Substitutions in a nanobody against a desulfoferrodoxin homolog

Target, a desulfoferrodoxin homolog: MTEVMQVYKCMVCGNIVEVVHAGRGQLVCCGQPMKLMEVKTTDEGKEKHVPVIEREGNKVYVKVGSVAHPMEEQHYIEWIEVIDDGCVHRKQLKPGDEPKAEFTVMSDRVSARAYCNIHGLWQSG

Starting nanobody, numbered sequentially along the chain: QVQLVESGGGLVQAGGSLRLSCAASGRTDTIFLTGWFRQAPGKERESVAAIDNDGSYTHYADSVKGRFTISRDNSKNTVYLQMNSLKPEDTAVYYCAARAYVGGGGRRISDYWGQGTQVTVSS

All structures and binding effects here were computed rather than measured, and may be mistaken.

1. The first mutant combined D54N, Y57H and Y101H. In CDR2, D54 had formed a salt bridge with target K40, while Y57 lay against target M11 and K35 and hydrogen-bonded to target Q32 and the P33 backbone. In CDR3, Y101 had bonded to target K9 and Q74 and rested on N117 and I118. Carrying these substitutions, the binder was predicted to attach far less firmly. No reliable pose emerged, so the cause was uncertain, though replacing such well-connected tyrosines was plausibly costly.

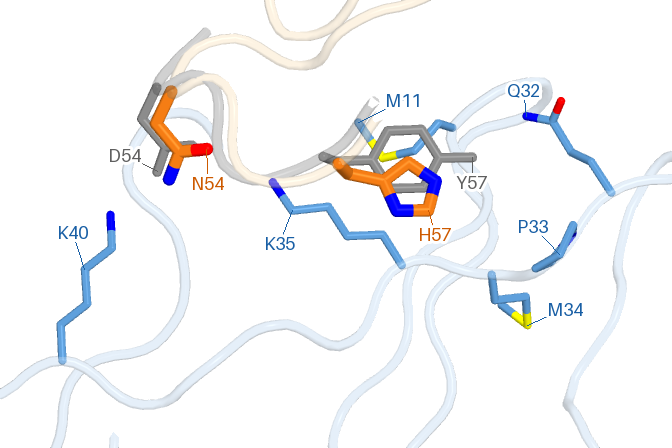
Y57H and D54N near target M11, Q32, K35 and K40, with old side chains gray, new ones orange and target residues blue. These views use one predicted model apiece and draw its polar contacts as dashes; the text counts only contacts that most of the models share.

2. Next came D29N, Y101M and I109Y. D29 in CDR1 had sat near the like-charged target E72, Y101 had spanned target K9 to I118, and I109 in CDR3 had grazed target C13. Swapped into the starting design, the set greatly impaired computed binding. The binder again could not be placed with confidence. The shared loss of Y101 was suggestive, but its effect was not isolated.

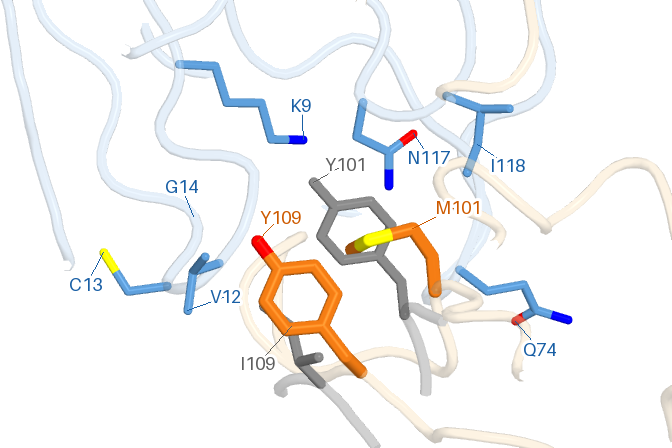
Y101M and I109Y near target K9, C13, Q74, N117 and I118.

3. I31V and F32W altered CDR1, where I31 had made no lasting contact and F32 had leaned on target M11. The pair probably improved binding, according to the prediction, and became the current lead. V31 brushed target I118, W32 covered target K9 as well as M11, and binder H59 gained a hydrogen bond to target Q32. The broader indole may have buried more of the lysine and methionine side chains.

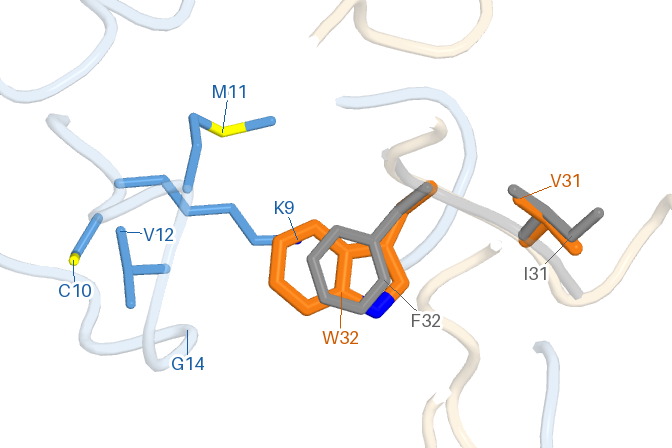
F32W and I31V with target K9, C10, M11 and V12.

4. D54Q and Y57I replaced an aspartate then paired with target K35 and K40, and the tyrosine lying across target M11 and K35. Predicted target engagement was reduced relative to the current lead. Q54 offered only a hydrogen bond to target K40, I57 disengaged, and binder S56 and H59 lost hold of target K35 and Q32, respectively. Isoleucine likely lacked the necessary reach and hydroxyl, while glutamine gave up charge pairing.

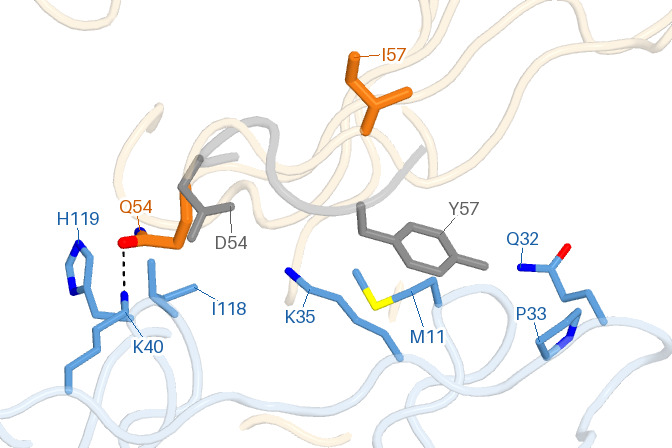
D54Q and Y57I with target M11, Q32, K35 and K40.

5. R27S and G106V changed a CDR1 arginine salt-bridged to target E72 and a CDR3 glycine skimming target E73 and Y76. Modelled binding deteriorated versus the current lead. S27 made no persistent contact, and binder G105 lost its backbone bonds to target E73 and Y76. These losses apparently outweighed gains that included V106 reaching target P95 and binder R107 pairing with target E78.

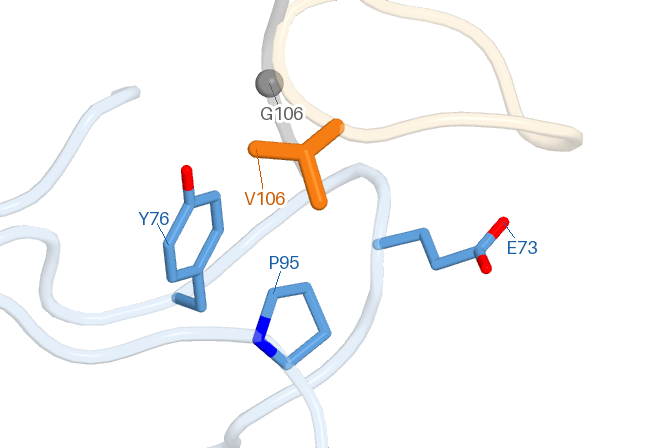
G106V with target E73, Y76 and P95.

6. S56Y and Y101W replaced a CDR2 serine hydrogen-bonded to target K35 and the tyrosine bonded to target K9. The model suggested that they left affinity far lower than before. Without a trustworthy pose, contacts could not explain this, although crowding by the larger side chains was one possibility.

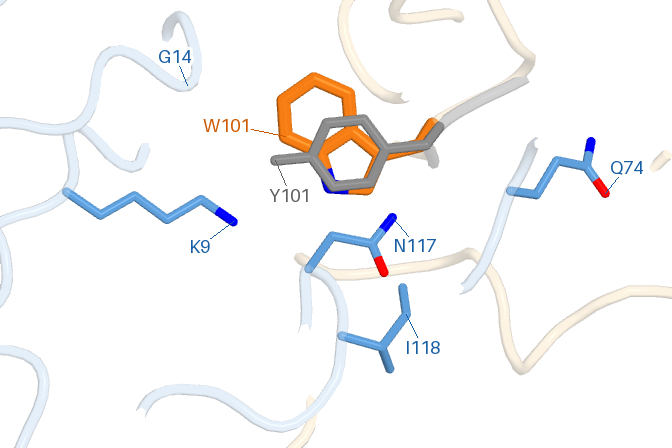
Y101W with target K9, Q74, N117 and I118.

7. The reversion V31I was paired with N53K. V31 had lightly touched target I118, and N53 in CDR2 had hydrogen-bonded to that residue's backbone. With both substitutions, the binder was expected to hold less firmly than the current lead. I31 lost contact, K53 merely rested against target I118, and the salt bridges from binder R27 to target E72 and binder D54 to target K40 disappeared. A short amide may have suited that backbone better than a long, charged chain.

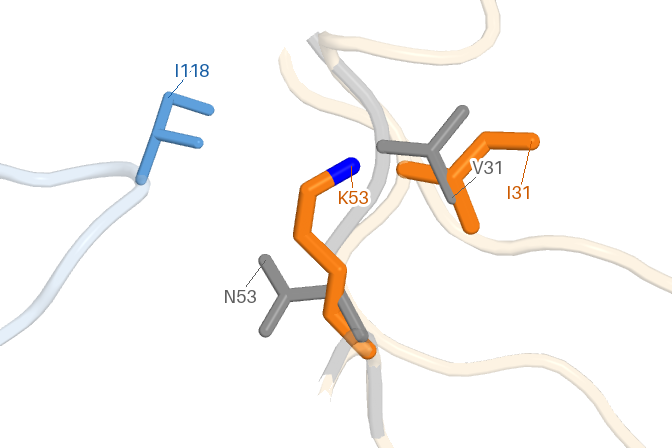
N53K and V31I with target I118.

8. R27Q, G106S and I109T came together. R27 had paired with target E72, G106 had skimmed target E73 and Y76, and I109 had grazed target C13 and G14. Introduced into the current lead, they impaired predicted binding. S106 hydrogen-bonded to target Y76 and E78, but Q27 only brushed target Q74 and T109 fell out of contact. As in mutant 5, new CDR3 contacts seemed not to repay the loss of the arginine's charge.

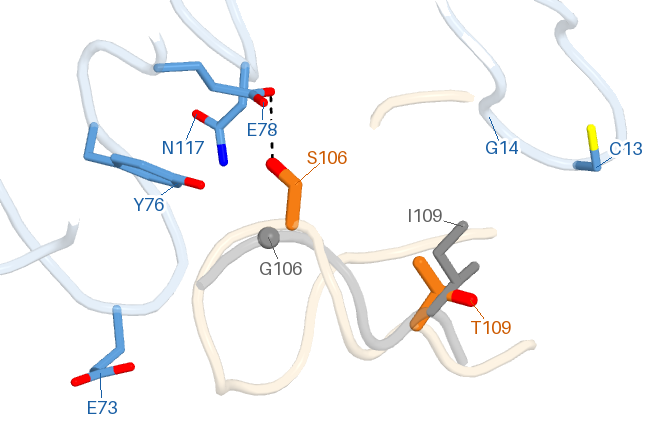
G106S and I109T with target C13, G14, Y76 and E78.

9. T30H, G103K and S110K followed. T30 in CDR1 had rested on target Q74; in CDR3, G103 had just reached target E73 and Q74, and S110 had no regular partner. The combination probably strengthened binding in the model and became the current lead. H30 added a hydrogen bond to target Q74, K103 lay against target E73, and K110 stayed unengaged. Backbone bonds to target E73 and Y76 passed from binder G105 to G104 and G106. Added positive charge may have complemented this acidic region, though neither lysine formed a salt bridge.

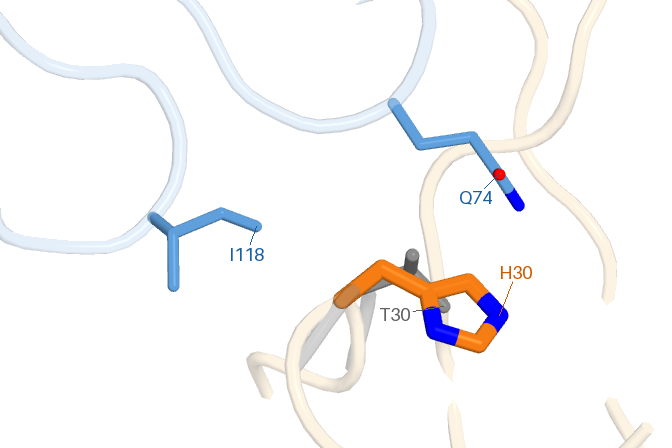
T30H with target Q74 and I118.

10. H30I and G106L replaced the histidine bonded to target Q74 and the glycine whose backbone bonded to target Y76. Computed engagement improved relative to the current lead, and both were carried forward. I30 still lay against target Q74, although binder R27 lost its bond there, and L106 settled on target P95. Binder W32 extended to target I118, and the backbones of binder D29 and G105 bonded to target H75 and E73, respectively. Better nonpolar packing plausibly outweighed the surrendered hydrogen bonds.

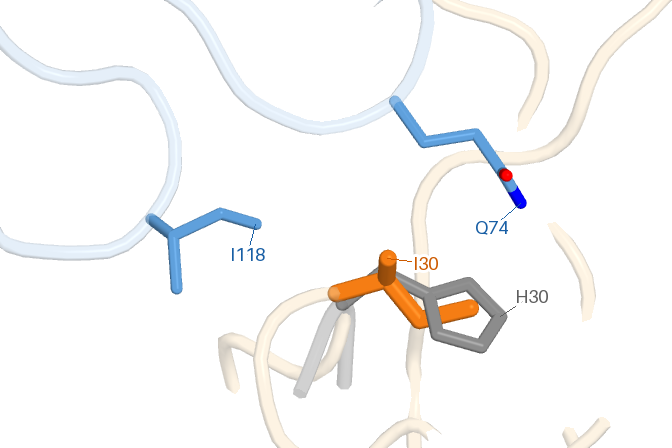
H30I with target Q74 and I118.

11. W32Y and L106P exchanged the indole covering target K9, M11 and I118 and the leucine on target P95. Predicted binding weakened against that of the current lead. Y32 no longer reached target I118, P106 only grazed target Y76, and the new backbone bonds from binder D29 and G105 were lost. The smaller aromatic ring likely covered too little, and proline may have reshaped CDR3.

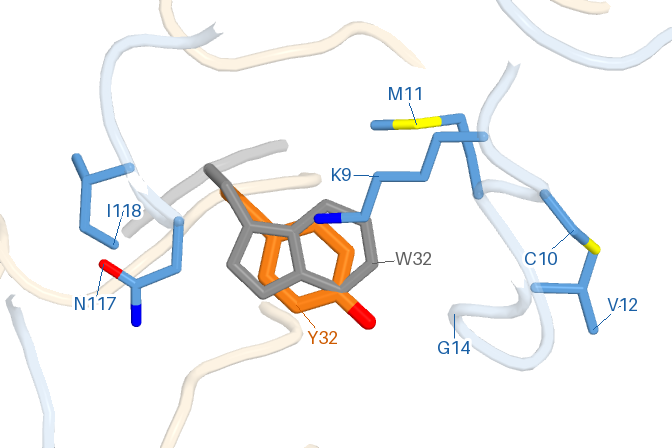
W32Y with target K9, M11 and I118.

12. Y57E and I109K put charges where Y57 had met target M11, K35 and Q32, and I109 had come to rest on target C13. The calculation put affinity far below the current lead's. E57 retained only target K35, and K109 had no stable partner. Despite new polar contacts elsewhere, binder W32 and L33 both came off target M11, suggesting that the nonpolar cluster around that methionine had unravelled.

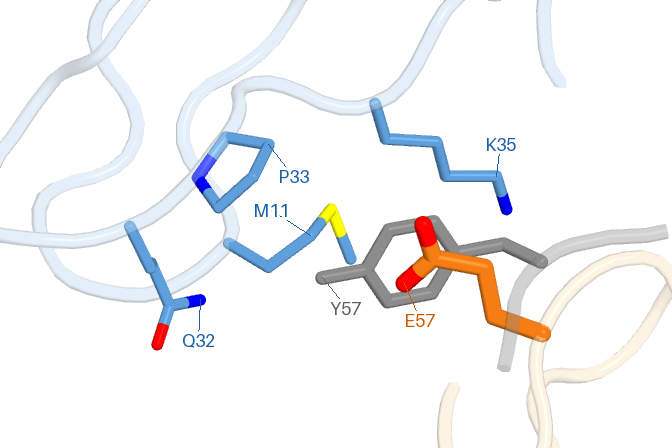
Y57E with target M11, Q32, P33 and K35.

13. Y57I, Y101W and R107K changed the tyrosines on target M11 and I118, respectively, and a CDR3 arginine paired with target E78. So modified, the binder was predicted to attach less firmly than the current lead. K107 preserved the salt bridge, and W101 fitted against target Q74 and N117 but lost K9 and I118. Tryptophan could therefore be accommodated here. As in mutant 4, I57 disengaged and binder H59 left target Q32, implicating position 57.

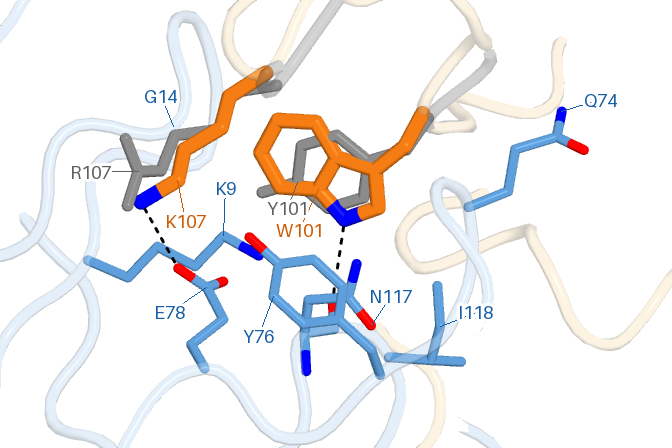
Y101W and R107K with target K9, Q74, E78, N117 and I118.

14. D52R and Y101I replaced a CDR2 aspartate salt-bridged to target K35 and the tyrosine contacting target K9, Q74, N117 and I118. Placed in the current lead, they severely impaired modelled binding. No dependable pose resulted, so repulsion from target K35 and lost aromatic packing remained conjectures.

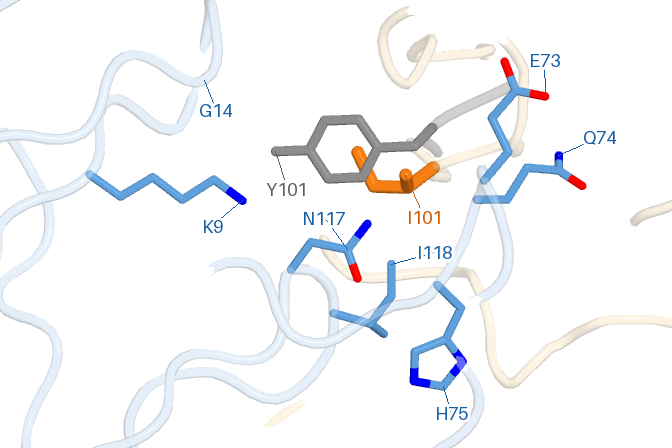
Y101I, laid onto the earlier design's pose, with target K9, Q74, N117 and I118.

15. D52E and H59N altered CDR2, where D52 had paired with target K35 and H59 had lain against and hydrogen-bonded to target Q32. By prediction, the pair probably weakened binding relative to the current lead. E52 kept the salt bridge and added packing against target M11 and K35, but N59 lost contact and binder G105 lost its bond to target E73. Asparagine may have been too short to replace the histidine.

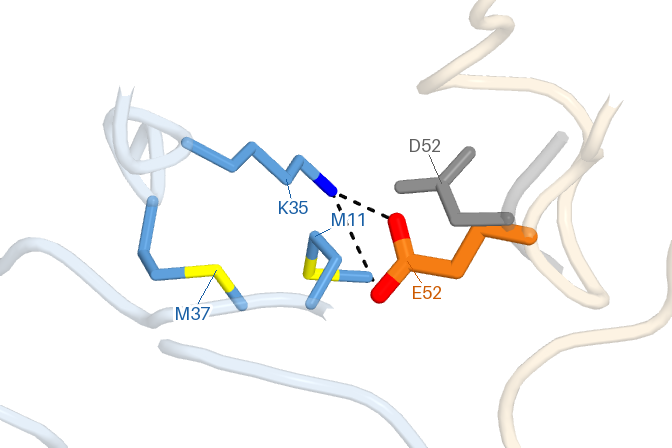
D52E with target M11, K35 and M37.

Mutant 10 was the best design overall, carrying T30I, I31V, F32W, G103K, G106L and S110K. It was predicted to bind far better than the start, with moderate confidence in its interface.

Final nanobody: QVQLVESGGGLVQAGGSLRLSCAASGRTDIVWLTGWFRQAPGKERESVAAIDNDGSYTHYADSVKGRFTISRDNSKNTVYLQMNSLKPEDTAVYYCAARAYVKGGLRRIKDYWGQGTQVTVSS

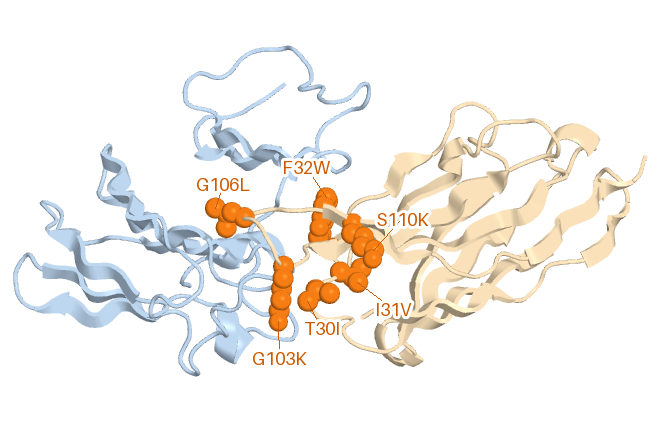
The final complex, with the target pale blue, the binder pale orange and side chains that differ from the start as orange spheres.

Because substitutions always came in groups, preferences at single positions remained inferences. The predictions favored an aromatic and nonpolar core, with binder W32, L33 and Y57 around target M11, and binder Y101 between target K9, Q74, N117 and I118. Around it they favored complementary charges: acidic binder residues 52 and 54 facing target K35 and K40, and basic residues 27, 103 and 107 facing target E72, E73 and E78. They also favored aliphatic side chains at binder 30, 106 and 109, against target Q74, P95 and C13, and hydrogen bonds from binder N53 and H59 to the target's I118 backbone and Q32. The mutants to avoid, by these predictions, were those that replaced binder Y57 or Y101, neutralized R27, shrank W32 or H59, or put positive charge at 52 or 53.